# Reading a nanobody interface on a proteasome beta subunit

The nanobody covered a patch of proteasome subunit beta from Monodopsidaceae, comprising one face of a helix and neighbouring strands and loops. Every structure, and every gain, loss or tie described here, came from computation rather than measurement.

Target sequence: MDTLLGIKGDGFVLIAADASAARSILVFKTDQDKIAALDSHKLLAAAGPNADCSNLTEYVQKNMALYEFNNDLKLGTHAAANFIRRTLATALRKGPYQTNLLLGGFDEKDGAALYFLDYLGSMQKVNFGAQGYASNFTLSIFDREYREGMTLPEAEVVLEKAKKELAVRFLISQPKWIMKVVDKDGVRTL

Starting nanobody: QVQLVESGGGLVQPRGSLRLSCAASGFISSILVISWYRQAPGKEREMVSTILIKEGKTNYSDSVKGRFTISRDNAKNTVYLHMNSLKPEDTAVYYCNALTKYGYPWGQGTQVTVSS

Co-folded model of the target and the binder:
């Protein structure tokens, strides 16, 4: 029941996730934060079983912190995406992390980037993305509304439109949303 | 979720010493890394020292190696920056920062002034 949304605009990536944790009809939590910071300039949103998401996210965070510590160099966003892809692919042989991901980052040299990753090791650089419940419906909204060079307020309007259409279409109580952005100044929660 | 509060700044003579403290509160089990940064007037914020919380490994910028030491007190949830042989160039606002599972919080900063 996880929903992840992401939009890359002019110099930023905006990521949103629903804050619910539920099993069947039982809601366990209404403020679960599915969007982790990997470093000062990277956000990772994860959808799937809680243990898989937590274990993958923590593994990636620790390895990236060790890399920066050992090399005095922050990984670029593309390199981080490849590291995550390889981690997921390696895990397939022994016990996959059943996690589907959106990675957003900002690099001084390459600017803003958004990556779609799935637990089978697929990786794609995208302008917008969605994971989880009703993702095909959400992607169709983004495909209709997305414009290159969008400002943050414009991207927020598109996200709000998607949230409202999801609530109406699927007749379910939408949980609280958590939204985070990354730009040249780093990660922050909206 | 995680709050950081710096303390220990002040006015000090060249070649003097200070100890800065970064006290962490809130969801402290989520903290992976604590770093000290500094920002002098008109300059960009720069990294000074870093400690990996679980591993205890430390690193330093070239400008402070041999003079500054980062350490931690897990019982008090506090990271220290021990600054020795201070120079006028060390004058800056010093910030602590944490990489946590869910965010990248900063403290409010503490002023260090090294003057003759």

Residues are numbered sequentially along each chain, not by an antibody scheme. Each design mutated the incumbent, the best binder so far, and was compared with it.

## 1. Tyrosine 104 to tryptophan

The binder's Tyr104, in CDR3, lay against target Asp39 and Ser40. With tryptophan introduced, predicted affinity fell sharply. No reliable binding arrangement emerged, perhaps because the larger ring did not fit.

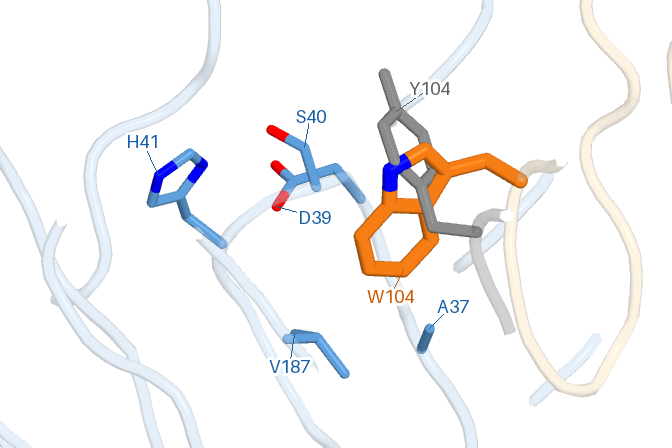
Tyrosine 104 to tryptophan near target Asp39 and Ser40, with the old side chain gray, the new orange and the target blue. The close-ups each come from a single predicted structure, whose polar contacts are dashed; the text goes by what most predictions agree on, which may be fewer bonds.

## 2. Leucine 52 to phenylalanine, glycine 103 to alanine

Leu52 in CDR2 grazed target Ala65 and Leu66, while Gly103 in CDR3 brushed target Ala37. The pair merited a look because it improved predicted binding, becoming the incumbent. Phe52 packed against both helix residues, and Ala103 remained peripheral. Fuller hydrophobic contact was a plausible cause, though neither mutation was tested alone.

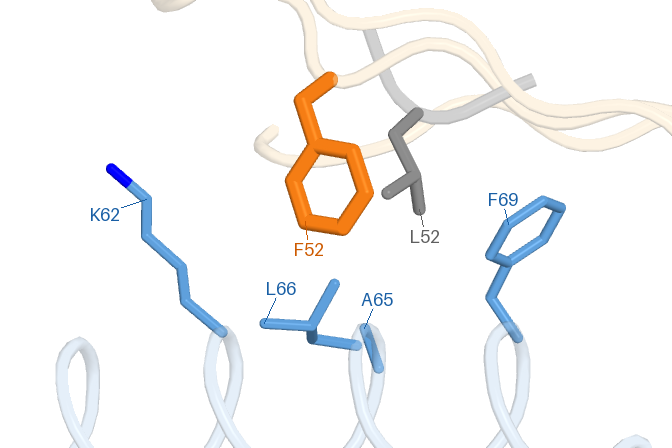
Leucine 52 to phenylalanine beside target Ala65 and Leu66.

## 3. Threonine 50 to alanine

Thr50 in CDR2 rested on target Phe69. The computed verdict was an improved binder, and the mutation was kept. Ala50 held the same contact, so a small side chain without a hydroxyl may have suited the aromatic ring better.

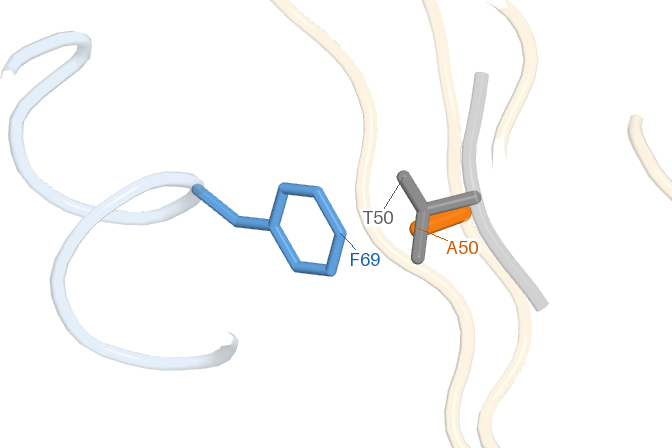
Threonine 50 to alanine beside target Phe69.

## 4. Asparagine 59 to isoleucine

Asn59 in CDR2 also lay against target Phe69. The modelled complex was tighter than the incumbent's, and this design took over. Ile59 still met the ring, probably offering a better nonpolar partner than the amide had.

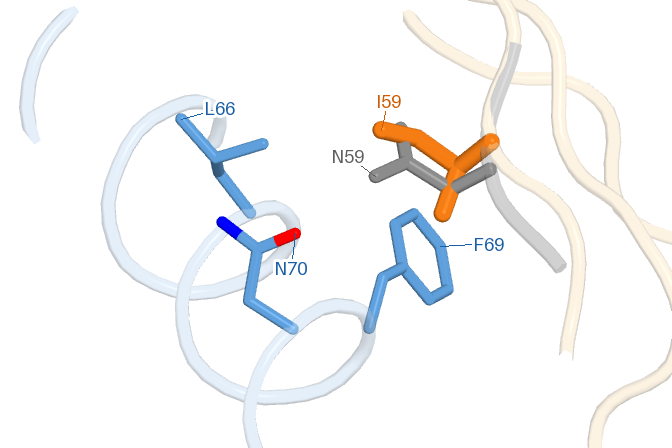
Asparagine 59 to isoleucine near target Leu66, Phe69 and Asn70.

## 5. Alanine 103 to aspartate

The binder's Ala103 only skimmed target Ala37. With aspartate in place, predicted affinity rose, giving a new incumbent. Asp103 made little contact itself, but binder Tyr102 gained a backbone-to-backbone hydrogen bond with Ala37, while binder Lys101 lost hydrogen bonds to target Ser54 and Gln61. The benefit may have come from repositioning CDR3.

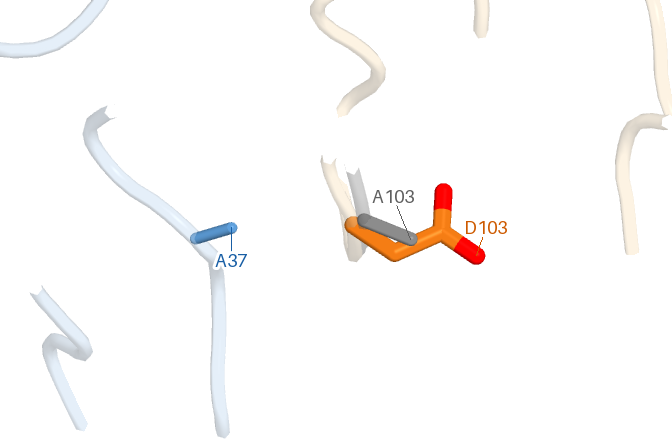
Alanine 103 to aspartate beside target Ala37.

## 6. Lysine 101 to glycine

Lys101 in CDR3 lightly touched target Ala36 and Gln61. This mutation was instructive because it severely impaired predicted binding. Glycine kept those faint contacts, but the bond between binder Tyr102 and target Ala37 disappeared. Added flexibility may have unsettled the loop.

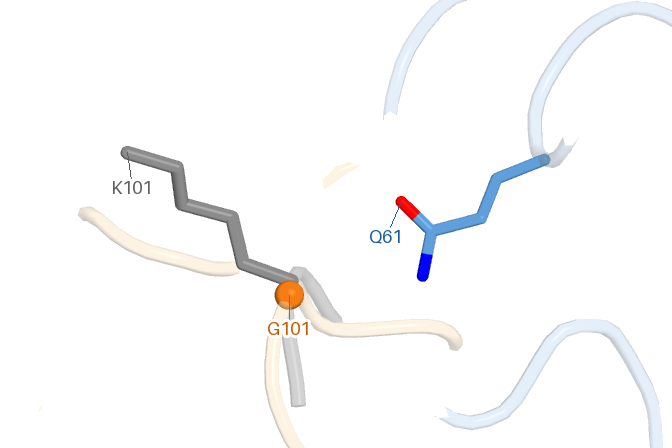
Lysine 101 to glycine near target Gln61.

## 7. Leucine 32 to serine

Leu32 in CDR1 nestled against target Glu58, Gln61 and Lys62. The prediction was a greatly impaired binder. Ser32 retained only a slight touch on Gln61, suggesting that leucine's reach was needed to cover the carbon-rich stems of these polar side chains.

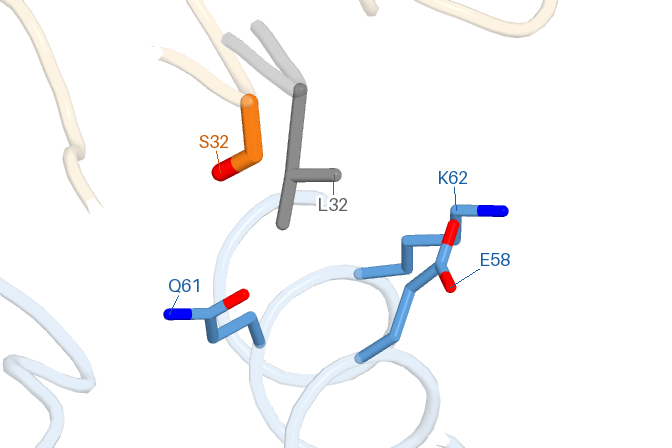
Leucine 32 to serine facing target Glu58, Gln61 and Lys62.

## 8. Serine 35 to threonine, tyrosine 104 to threonine

Ser35 in CDR1 grazed target Phe69, and binder Tyr104 covered target Asp39 and Ser40. The variant was predicted to bind about as tightly as the incumbent, which stayed. Thr35 packed on Phe69, and Thr104 kept tyrosine's partners. Binder Tyr102 lost its bonds to target Ala37 and Lys180, while binder Lys101 gained bonds to Ala37 and Gln61. Gains and losses may have cancelled.

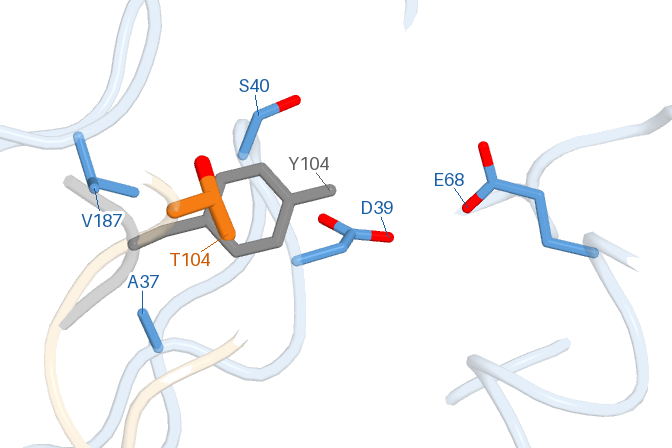
Tyrosine 104 to threonine beside target Asp39 and Ser40.

## 9. Leucine 32 to lysine, valine 33 to tyrosine

In CDR1, Leu32 contacted target Glu58, Gln61 and Lys62, and Val33 met target Phe69. With both replaced, predicted affinity dropped steeply, and the complex could not be modelled with confidence. A positive charge near Lys62, crowding at Phe69, or both could have been responsible.

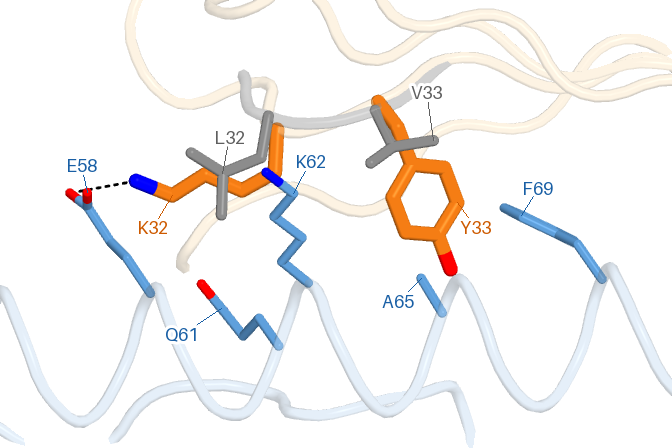
Leucine 32 to lysine and valine 33 to tyrosine near target Gln61, Lys62 and Phe69.

## 10. Serine 35 to glycine, leucine 99 to phenylalanine

The binder's Ser35 brushed target Phe69, while Leu99 in CDR3 leaned on target Gln61. The pair was notable for greatly weakening predicted binding. Gly35 made no lasting contact, and Phe99 lay against target Ala65, Glu68 and Phe69. Binder Thr100 and Tyr102 lost their backbone hydrogen bonds to the target, although binder Lys101 gained some. The new packing may have come at the cost of displacing CDR3.

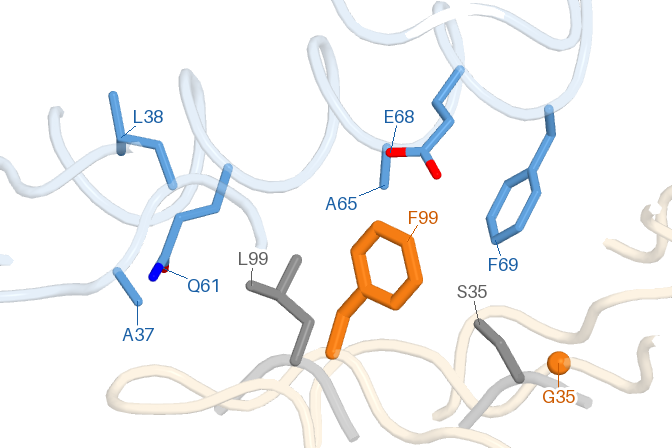
Serine 35 to glycine and leucine 99 to phenylalanine near target Ala65, Glu68 and Phe69.

## 11. Leucine 99 to proline, tyrosine 104 to leucine

Within CDR3, Leu99 touched target Gln61, and Tyr104 touched target Asp39 and Ser40. The computed verdict was a much poorer binder, with no dependable placement on the target. Proline might have distorted the loop, but leucine's share of the damage could not be separated.

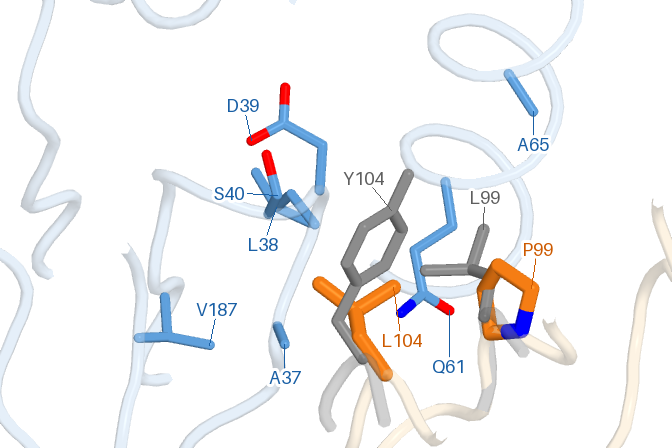
Leucine 99 to proline and tyrosine 104 to leucine near target Asp39, Ser40 and Gln61.

## 12. Tyrosine 104 to glutamate

The binder's Tyr104 still sat against target Asp39 and Ser40. The glutamate variant was predicted to bind far less tightly than the incumbent. Glu104 scarcely reached either residue, plausibly because Asp39 repelled it. The CDR3 hydrogen bonds shifted as in design 8, which had tied, so that shift alone seemed an unlikely explanation.

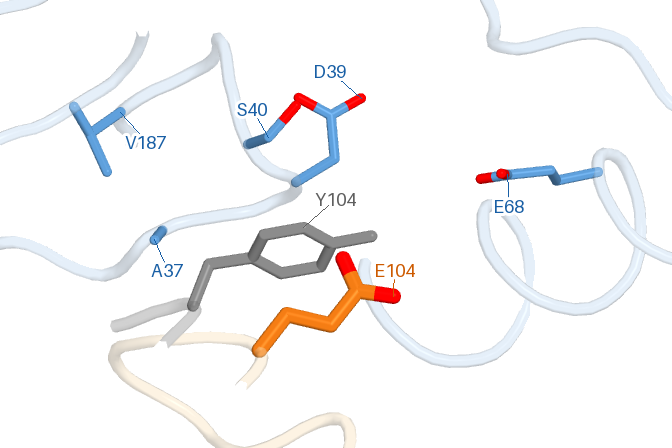
Tyrosine 104 to glutamate beside target Asp39 and Ser40.

## 13. Phenylalanine 52 to threonine, tyrosine 102 to arginine

The binder's Phe52 spanned target Lys62, Ala65, Leu66 and Phe69. Its Tyr102 packed on target Asp33 and made backbone bonds to Ala37 and Lys180. With both mutations introduced, predicted affinity plunged, and no trustworthy complex emerged. Losing the ring's broad coverage or putting a positive charge near Lys180 could each have contributed.

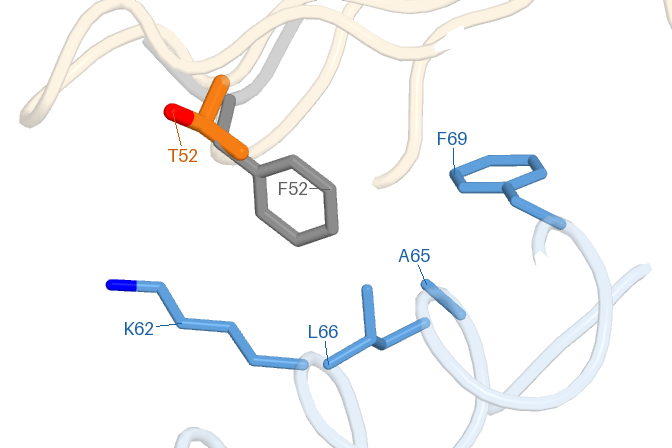
Phenylalanine 52 to threonine near target Lys62, Ala65, Leu66 and Phe69, with the variant laid onto the earlier design's pose.

## 14. Aspartate 103 to methionine

Asp103 in CDR3 made only glancing contact with target Ala37. The mutation deserved attention because it strongly impaired predicted binding. Met103 brushed target Ala37, Lys180, Val187, Arg188 and Thr189 without settling against any, and binder Tyr102 lost its Ala37 bond. This again suggested that position 103 acted through loop shape.

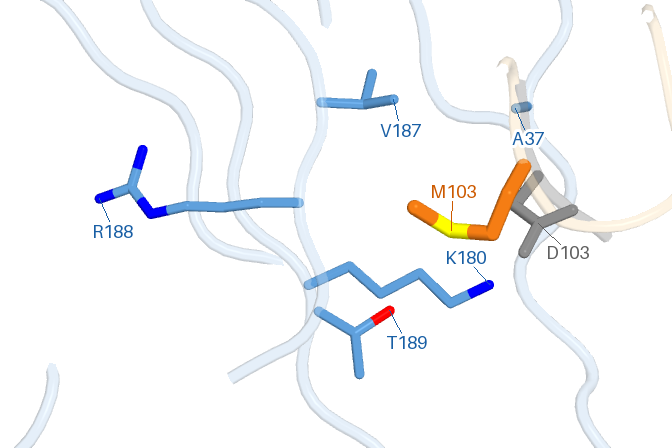
Aspartate 103 to methionine near target Ala37, Lys180 and Val187.

## 15. Threonine 100 to methionine, tyrosine 102 to valine

In CDR3, Thr100 made a backbone hydrogen bond to target Gln61, while Tyr102 engaged target Asp33, Ala37 and Lys180. The prediction was a heavily impaired binder. Met100 kept the Gln61 bond, and Val102 kept Asp33 and Lys180 but lost the Ala37 bond. That loss may have mattered, though either mutation could have caused it.

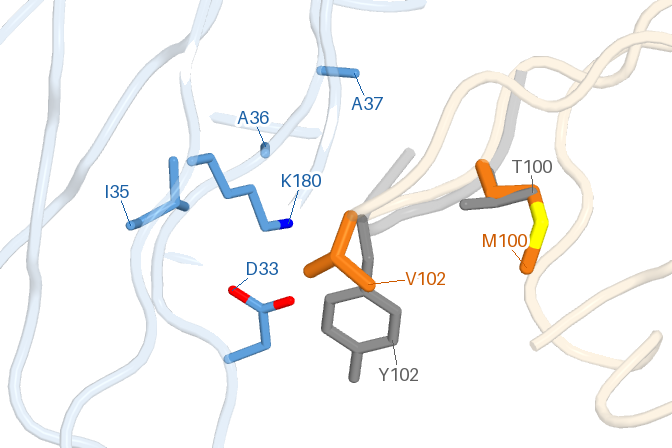
Threonine 100 to methionine and tyrosine 102 to valine near target Asp33, Ala37 and Lys180.

## 16. Isoleucine 59 to asparagine

The binder's Ile59 rested on target Phe69, and this mutation restored the starting residue. The modelled complex was less tight than the incumbent's. Asn59 still packed there and added a hydrogen bond to the Phe69 backbone, while binder Leu32 lost contact with target Lys62. As in design 4, nonpolar contact seemed more valuable than the amide.

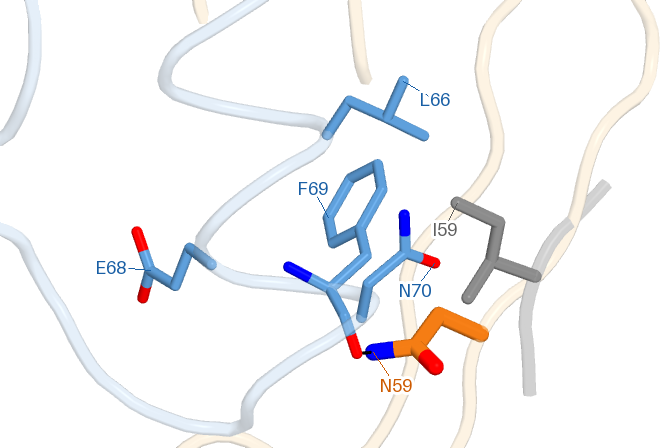
Isoleucine 59 to asparagine near target Phe69 and Asn70.

## 17. Lysine 57 to tyrosine, tyrosine 102 to isoleucine

Lys57 in CDR2 grazed target Leu66, and binder Tyr102 engaged target Asp33, Ala37 and Lys180. With both mutations introduced, predicted affinity rose, and this design became the incumbent. Tyr57 remained peripheral, while Ile102 kept the Asp33 packing and Ala37 bond but gave up the Lys180 bond. The contacts did not explain the gain, and neither mutation could be credited alone.

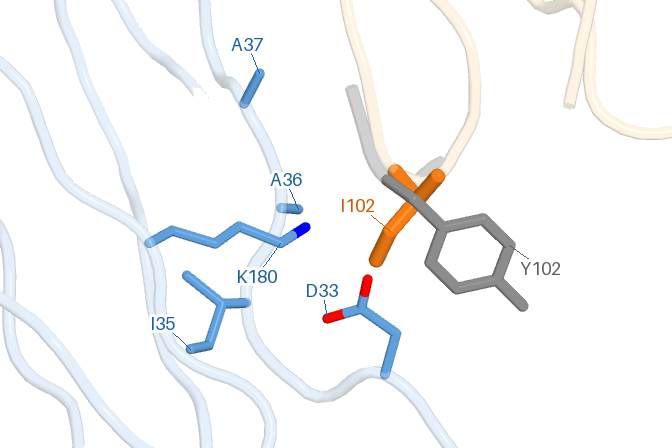
Tyrosine 102 to isoleucine near target Asp33, Ala37 and Lys180.

## What this target wanted

Design 17 was the best overall, with a confidently modelled interface and predicted binding far stronger than at the start. It carried six new residues: Ala50, Phe52, Tyr57, Ile59, Ile102 and Asp103.

Final nanobody: QVQLVESGGGLVQPRGSLRLSCAASGFISSILVISWYRQAPGKEREMVSAIFIKEGYTIYSDSVKGRFTISRDNAKNTVYLHMNSLKPEDTAVYYCNALTKIDYPWGQGTQVTVSS

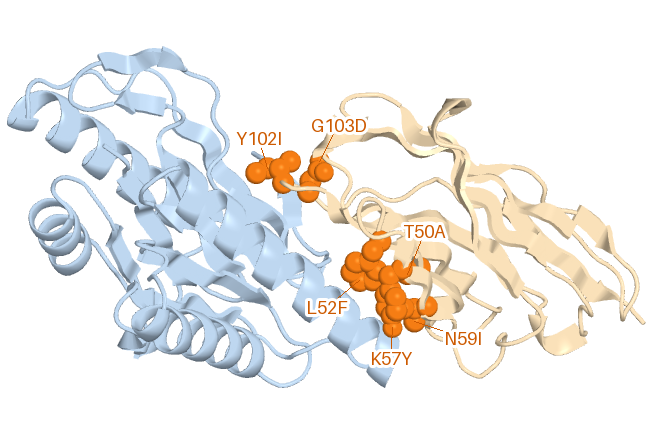
The final complex, with the target pale blue, the binder pale orange and side chains differing from the start as orange spheres.

On the helix, the predictions favored a largely nonpolar cradle for target Phe69, built from binder Val33, Ser35, Met47, Ala50, Phe52 and Ile59. Position 50 preferred a small side chain and 59 a hydrophobic one, while the ring at 52 also covered target Lys62 and Leu66. Binder Leu32 and Leu99 packed around target Gln61. At the edges, binder Tyr37 hydrogen-bonded to target Glu68, and binder Glu55 formed a salt bridge with target Lys62, though neither was varied.

In CDR3, the predictions favored backbone hydrogen bonds from positions 100 and 101 to target Gln61 and from 102 to target Ala37, with aspartate at 103. Tyrosine suited 104, and threonine was tolerated there alongside Thr35. They argued against serine at 32, glycine at 101, methionine at 103, and tryptophan or glutamate at 104, beside the target's Asp39.